User: The target is a bacterial ferredoxin, and a minibinder is being redesigned against it. Every binding effect discussed here is a computer prediction; none has been measured in a laboratory.
Target sequence: MPTIIFHSPDGSSHKVDARVGASAMETAVKVGVPGIVAECGGALSCATCHVFVDSAWIAATGIADEFEDEMLDDAETPRTPTSRLSCQIRVTDDLDGLELTIAPEQ
Starting binder: SHEAILRAFRRVYRLRLAGRRREADRLYAETERAVKEMLRRVKRRFLELPRLYGLSEEEVRAEWRAYLRGYRAYVREELRRARRQ

Predicted complex (target, then binder):
């Protein structure tokens, strides 16, 4: 099973087993990683799963599509070039060790 | 339709509560694709407004953003209501 490392706003780090086909958001919510709200459950209707992708993982996770891009403009924490919505990052075997930093405000 | 999308997301929520995670993941991915296809079709219609009604590109972007905000607010409220049931 791939693992994802979540860096929460409180400074803690959480290494979580993920299933291929789940989103990074679902992975965090499953075990209660602090800081991910996911108000809409991934229905493309909120920006409450905002994360920053570690620089080593930018190429592997790709870029936001036009809808995610527009939603990131509504995120409580201002977006950066590494911003993604974690509900839009689908876990694959190629993402084993993925590092995500949870945005401090959702 | 919006109703079909909402039913699918409600079922994803129920599947997660029941521990049926693989089923929830599949349905979520299918529903997400359907939402994006619907939104692309709606956005394409907005992009035709300058030709139909003489709106500026800025006015069209404003109308699209307003539509998207309304869609997001509607879906959030409907899913919140469903979770209370």
């Amino acid at each position: 099973m791939p693992t994802i490392i979540f860096h929460s706003p409180d400074g803690s780090s959480h290494k979580v087993d993920a299933r291929v086909g789940a989103s990074a958001m679902e992975t965090a919510v499953k075990v209660g990683v602090p800081g991910i709200v996911a108000e809409c459950g991934g229905a493309l209707s909120c920006a409450t799963c905002h994360v920053f992708v570690d620089s080593a993982w930018i190429a592997a996770t790709g870029i936001a599509d036009e809808f995610e891009d527009e939603m990131l403009d509504d995120a409580e924490t201002p977006r950066t070039p590494t911003s993604r919505l974690s509900c839009q990052i689908r876990v694959t075997d190629d993402l084993d060790g993925l590092e995500l930093t949870i945005a401090p405000e959702q | 339709s919006h109703e079909a999308i909402l039913r699918a997301f409600r079922r994803v929520y129920r599947l997660r509560l029941a521990g049926r995670r693989r089923e929830a993941d599949r349905l979520y991915a299918e529903t997400e694709r359907a939402v994006k296809e619907m939104l692309r079709r709606v956005k394409r219609r907005f992009l035709e407004l300058p030709r139909l009604y003489g709106l500026s590109e800025e006015e069209v972007r404003a109308e699209w953003r307003a539509y998207l905000r309304g869609y997001r607010a509607y879906v959030r409220e409907e899913l919140r209501r469903a979770r209370r049931q």
The starting binder is the current lead. The first candidate makes one substitution in helix 3, W64K. What does it do?

Advisor: Predicted affinity decreases. In the lead, the binder's W64 lies against the target's F67 and E70 and hydrogen-bonds to E70. With K64, the model no longer settles on a reliable placement for the binder. Lysine could still attract E70, but it probably can't replace the broad aromatic surface against F67. The starting binder remains the lead.

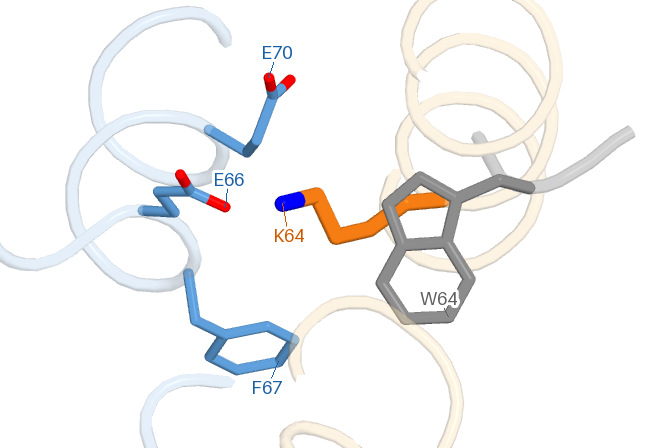
W64K beside target residues E66, F67 and E70, with the old side chain in gray, the new one in orange and the target in blue. Dashes in these pictures mark polar contacts in a single prediction; the text goes by what most predictions agree on, which may be fewer bonds.

User: Next is K36P, in the middle of helix 2. How does it compare?

Advisor: It underperforms the lead in silico. The binder's K36 forms a salt bridge with the target's D65, hydrogen-bonds to Q88, and rests against L44 and F67. P36 leaves no dependable pose. Proline removes the positive charge and tends to disrupt a helix, so either effect could contribute. K36 stays.

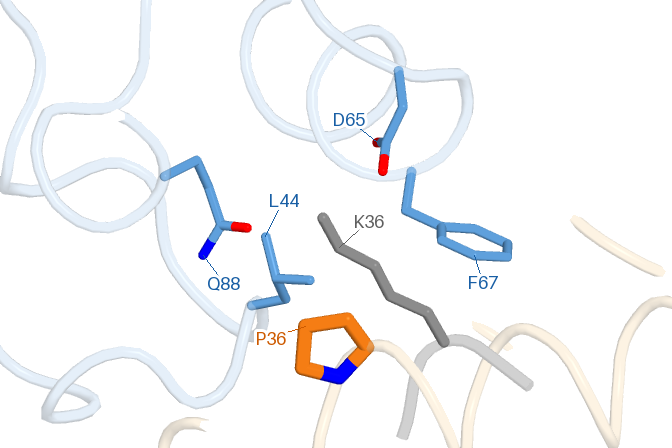
K36P beside target residues L44, D65, F67 and Q88.

User: Now four substitutions together: Y28E and K36E in helix 2, with R76N and R83H in helix 3. What is the result?

Advisor: A large decrease in predicted affinity. The lead's Y28 hydrogen-bonds to the backbone of G42 and C87 on the target and touches R90, while K36 pairs with D65. R76 contacts E39 and the backbone of S45, and R83 only grazes E39. None of these contacts can be placed reliably in the variant. One likely problem is that E36 would put a negative charge where K36 met acidic D65, but the four effects can't be separated. The lead is unchanged.

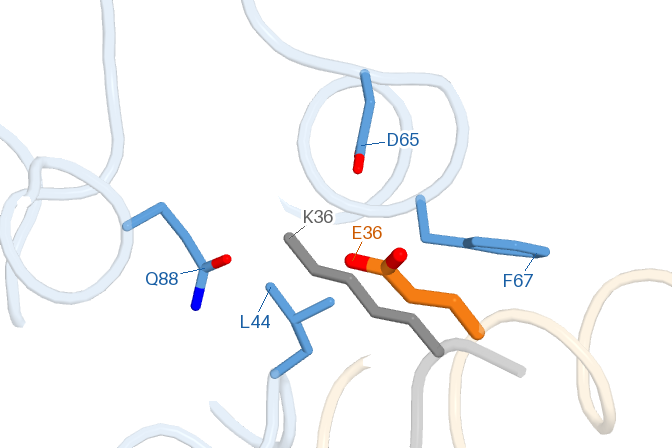
K36E, one of four combined substitutions, beside target residues L44, D65, F67 and Q88.

User: What about F9K, in helix 1?

Advisor: Predicted affinity stays about level. F9 packs against the target's G42 and A43. K9 instead hydrogen-bonds to S45 and to the backbone of C40 and G42. Presumably the new polar contacts offset the lost packing, so this site seems to accept either chemistry. With no clear gain, F9 is kept.

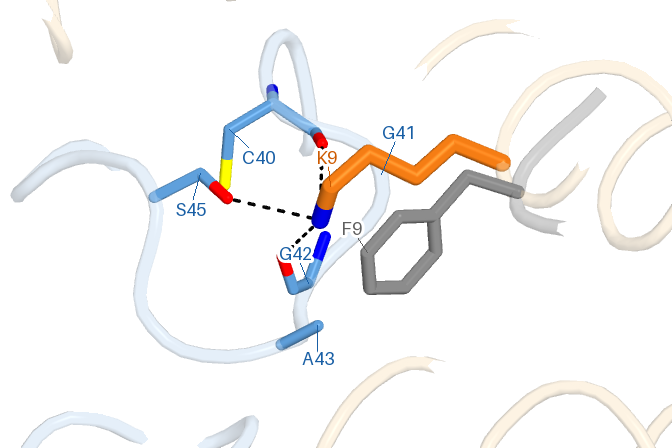
F9K beside target residues C40, G41, G42, A43 and S45.

User: The next candidate shortens an acidic side chain in helix 2: E32D. Does that matter?

Advisor: Yes, predicted affinity increases by a large margin. E32 hydrogen-bonds to the target's Q88 and forms a salt bridge with R90. D32 keeps the Q88 bond but loses the salt bridge. Nearby, the binder's Y28 gains a hydrogen bond to Q88, and K36 now packs against D65. The shorter side chain may suit this spot better, though these modest changes don't explain so large a gain. E32D is carried forward in the new lead.

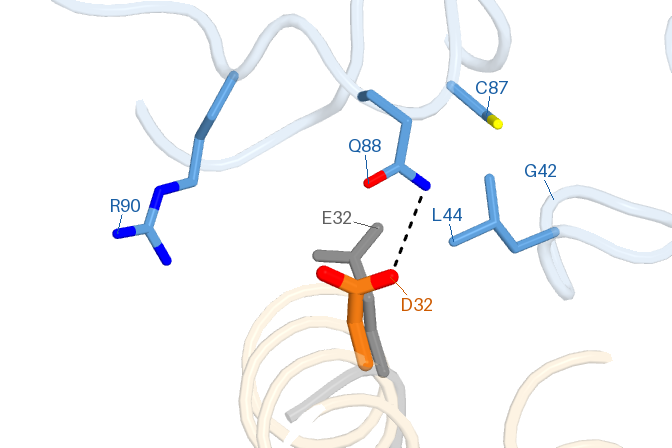
E32D beside target residues G42, L44, C87, Q88 and R90.

User: On that lead, R40A trims a long side chain in helix 2. What follows?

Advisor: Predicted affinity falls sharply. R40 rests against the target's F67, and with A40 the model finds no trustworthy pose. Alanine is probably too small to cover F67, and it also gives up a positive charge near an acidic stretch of the target. R40 remains.

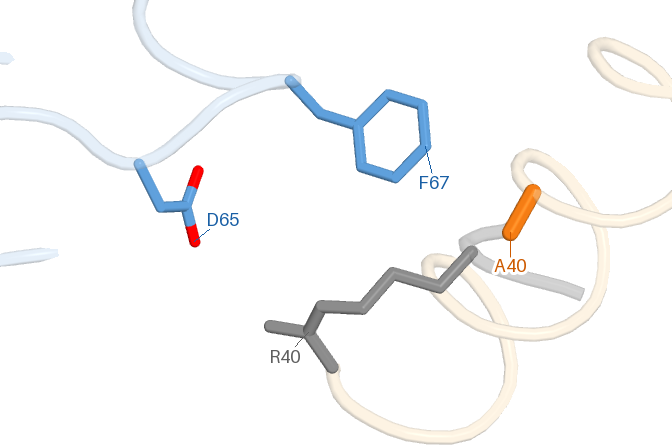
R40A beside target residues D65 and F67.

User: R21E reverses a charge near the start of helix 2. Is it better or worse?

Advisor: Neither, as predicted affinity is essentially unchanged. R21 sits against the target's R19, where two positive charges face each other. E21 forms salt bridges with R19 and K30, but it also comes close to acidic E26, and the binder's Y28 loses its bond to Q88. These gains and losses may cancel. The lead keeps R21.

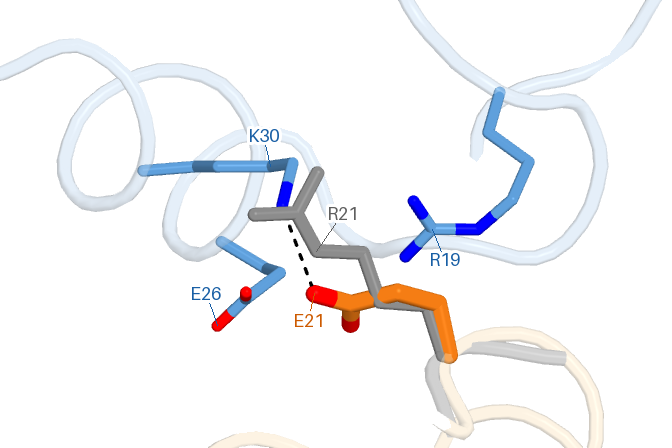
R21E beside target residues R19, E26 and K30.

User: In helix 3, L68F replaces one hydrophobic side chain with a larger, aromatic one. What happens?

Advisor: This candidate outperforms the lead in silico. L68 makes only slight contact with the target's E70, whereas F68 packs against F67, E70 and M71. The binder's R69 also gains a salt bridge with D74, although K36 no longer packs against D65. The larger aromatic ring likely fills space that leucine left open. L68F joins E32D in the new lead.

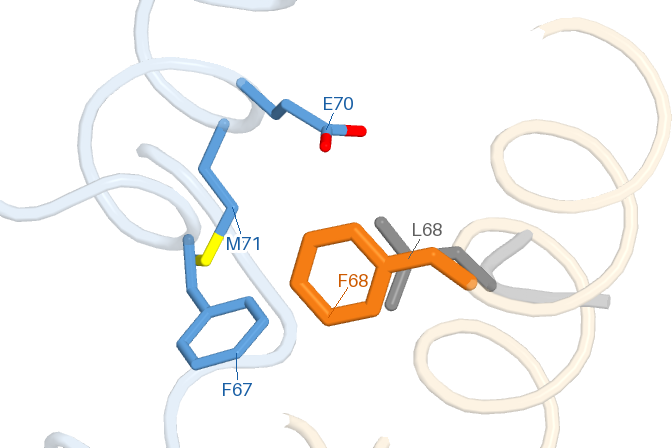
L68F beside target residues F67, E70 and M71.

User: What does R76V do, further along helix 3?

Advisor: It leaves predicted affinity about where it was. R76 packs against the target's E39 and S45 and hydrogen-bonds to the backbone of S45. V76 keeps the packing but loses the hydrogen bond. That bond therefore seems to add little on its own. R76 stays in the lead.

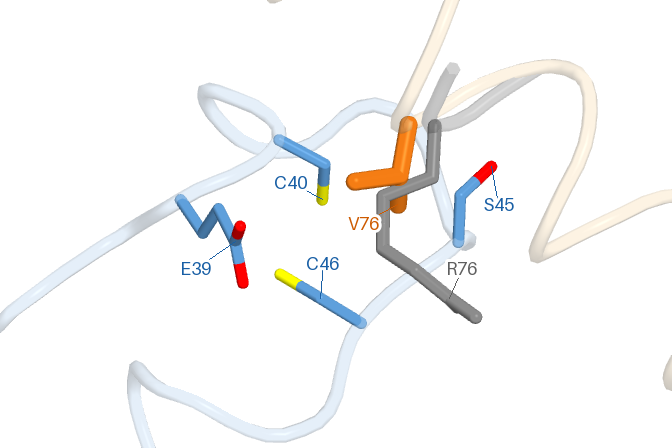
R76V beside target residues E39, C40, S45 and C46.

User: Back at position 21, how does an aromatic residue do, with R21Y?

Advisor: No real change is predicted. Y21 packs against the target's R19 and K30 and removes the like-charge contact with R19, while the neighboring R22 loses its own contact with R19. As with R21E, altered contacts here barely shift the prediction, perhaps because the site matters little overall. The lead still has R21.

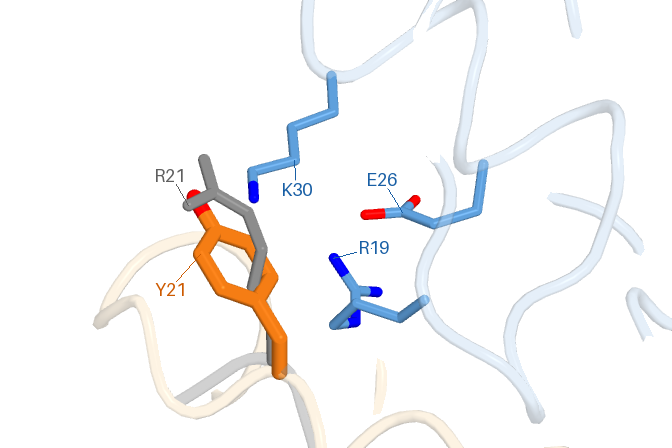
R21Y beside target residues R19, E26 and K30.

User: Another group of four: R21F, Y28W and D32N in helix 2, plus V60A in helix 3. Where does it land?

Advisor: Ahead of the lead, with higher predicted affinity. F21 packs against the target's R19 and K30. W28 keeps a hydrogen bond to the backbone of G42 and packs against C87 and R90, but loses the bonds Y28 made to C87 and Q88. N32 retains the bond to Q88 without aspartate's charge. Position 60 has no steady target contact before or after. The larger aromatic surface of W28 may help, but the group doesn't show which substitution is responsible. All four are carried forward.

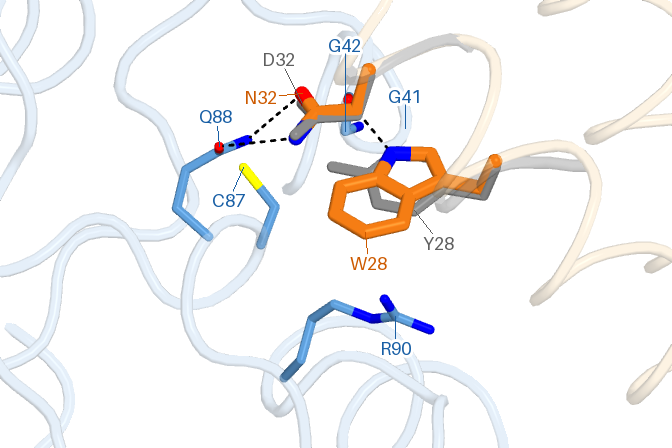
Y28W and D32N, two of four combined substitutions, beside target residues G41, G42, C87, Q88 and R90.

User: Then F21R restores the earlier arginine while keeping the other three. Does the gain survive?

Advisor: It does, since predicted affinity is about the same as the lead's. R21 again meets the target's R19 and loses the contact with K30, and the binder's R83 loses a hydrogen bond to the backbone of C40. R21F therefore seems to have added little to the group's gain, which points to the other three without separating them. F21 stays in the lead.

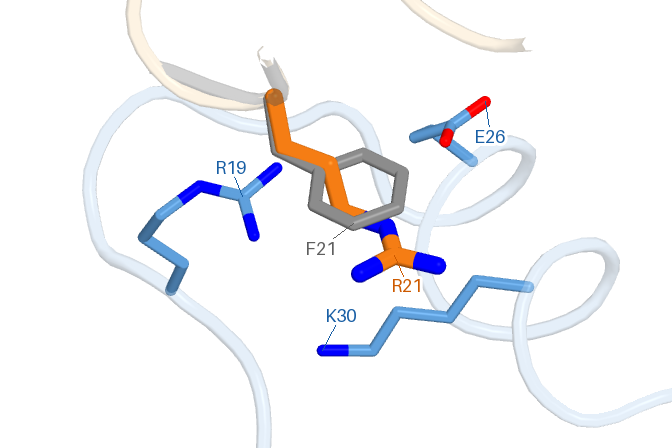
F21R beside target residues R19, E26 and K30.

User: L39N puts a polar side chain in helix 2. How does it score?

Advisor: Predicted affinity decreases. Both L39 and N39 touch the target's F67, so contact alone doesn't explain the drop. The likely reason is that polar asparagine is a poorer partner for an aromatic ring than greasy leucine. R83 also loses its bond to the backbone of C40. L39 is retained.

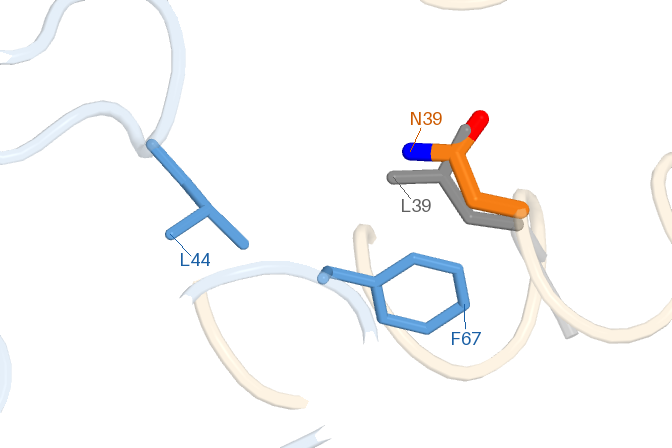
L39N beside target residues L44 and F67.

User: Next to K36, what does V35P do?

Advisor: It causes a large drop in predicted affinity. V35 only grazes the target's L44, so the lost contact is too small to account for this. Proline's tendency to disturb a helix is a more plausible cause: N32 loses its bond to Q88, and K36 loses its packing against D65. The lead keeps V35.

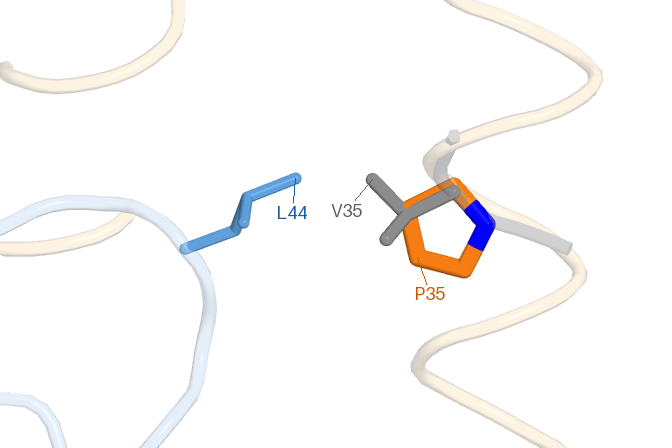
V35P beside target residue L44.

User: One more group: K36Y and L39E in helix 2, with R72Y and R76A in helix 3. What is predicted?

Advisor: Much weaker binding than the lead's. K36 and R72 form salt bridges with the target's D65 and D74, L39 covers F67, and R76 bonds to the backbone of S45. The variant has no reliable pose. It loses three positive charges and puts an acidic residue beside F67, which probably suits this acidic surface poorly, but the shares can't be divided. Nothing is carried forward.

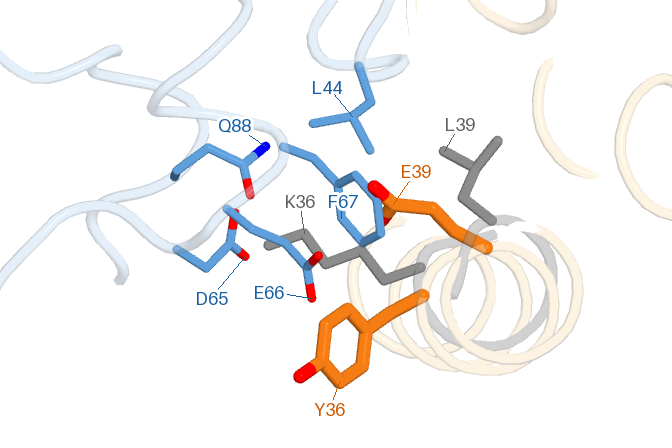
K36Y and L39E, two of four combined substitutions, laid onto the earlier design's pose beside target residues L44, D65, E66, F67 and Q88.

User: And R69Q, in helix 3?

Advisor: Predicted affinity is nearly unchanged. R69 forms a salt bridge with the target's D74, which uncharged Q69 only brushes. That salt bridge appears to contribute little, possibly because R72 also pairs with D74. R69 stays.

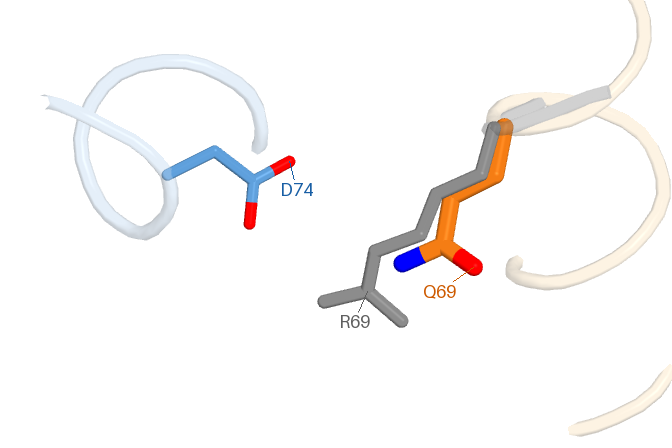
R69Q beside target residue D74.

User: K36P returns, this time on the improved lead. Does the new background rescue it?

Advisor: No, predicted affinity falls by a large margin. K36 now packs against the target's L44, D65 and F67, with its salt bridge to D65 and bond to Q88 intact. P36 again leaves no dependable pose, consistent with a lost charge, a disturbed helix, or both. K36 remains.

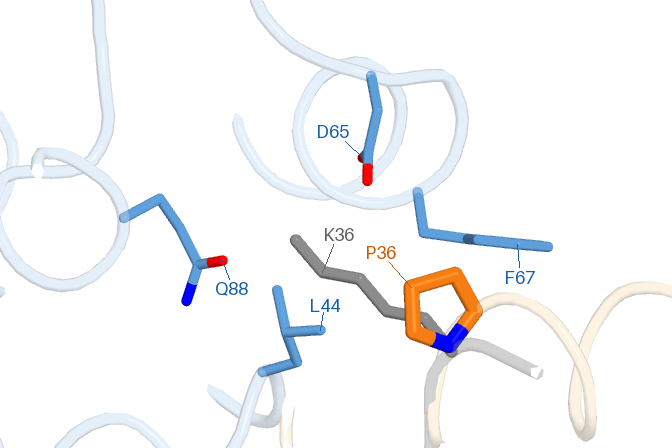
K36P on the later lead, beside target residues L44, D65, F67 and Q88.

User: What if position 69 becomes histidine, R69H?

Advisor: The prediction is about level with the lead. H69, like Q69, barely reaches the target's D74, and losing the salt bridge again costs little. The lead keeps R69.

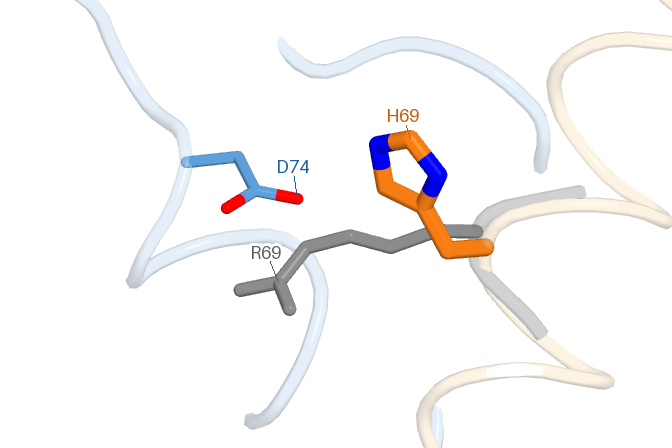
R69H beside target residue D74.

User: Last, F9N, back in helix 1?

Advisor: It matches the lead in predicted affinity, with no meaningful difference. F9 and N9 both pack against the target's A43. Together with F9K, this suggests that the site doesn't depend on an aromatic ring. F9 stays.

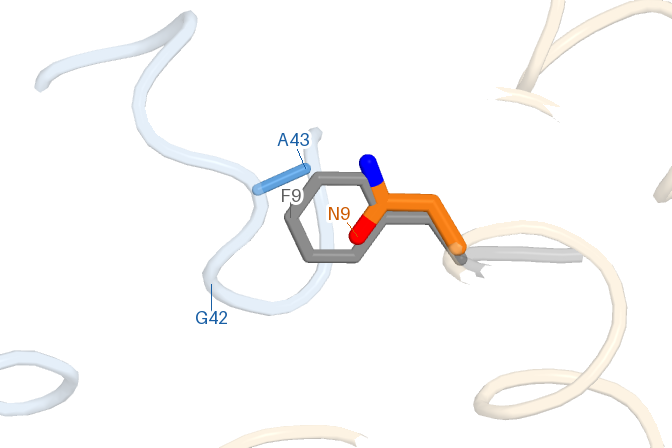
F9N beside target residues G42 and A43.

User: So which design finishes best, and what does this target want from a binder?

Advisor: The best is the lead that combines E32N (reached through aspartate), L68F, R21F, Y28W and V60A. Its predicted affinity is far higher than the starting binder's.
Final binder: SHEAILRAFRRVYRLRLAGRFREADRLWAETNRAVKEMLRRVKRRFLELPRLYGLSEEEARAEWRAYFRGYRAYVREELRRARRQ

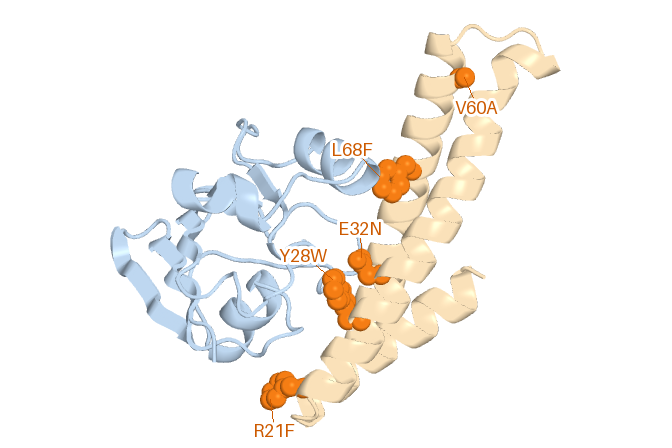
The whole final complex, with the target in pale blue, the binder in pale orange and the side chains that differ from the start as orange spheres.

The predictions favor building around the target's F67 and the acidic residues near it. F67 wants broad or greasy cover: W64, F68 and L39 provide it, and W64K and L39N both lose ground. The acidic residues favor positive partners. K36 is the clearest case, meeting D65 and Q88, and R40 also needs to keep its long, charged side chain.

At position 32, a short side chain that bonds to Q88 is favored. Aspartate clearly beats glutamate, while asparagine is tested only within a group. A large aromatic residue at position 28 suits the area around G42, C87 and R90, though tryptophan's advantage over tyrosine is likewise not isolated.

Positions 9, 21 and 69 tolerate varied chemistry, so they are better places to tune other properties than to seek affinity. R76 tolerates valine, but its asparagine and alanine versions appear only in failing groups. R16 and D25 form salt bridges with the target's E26 and R19, but neither is varied here, so their importance remains open.

The main things to avoid are proline in the middle of helix 2, at positions 35 and 36, and small or polar replacements facing F67. Acidic residues near D65 also look risky, though that evidence comes only from combined substitutions.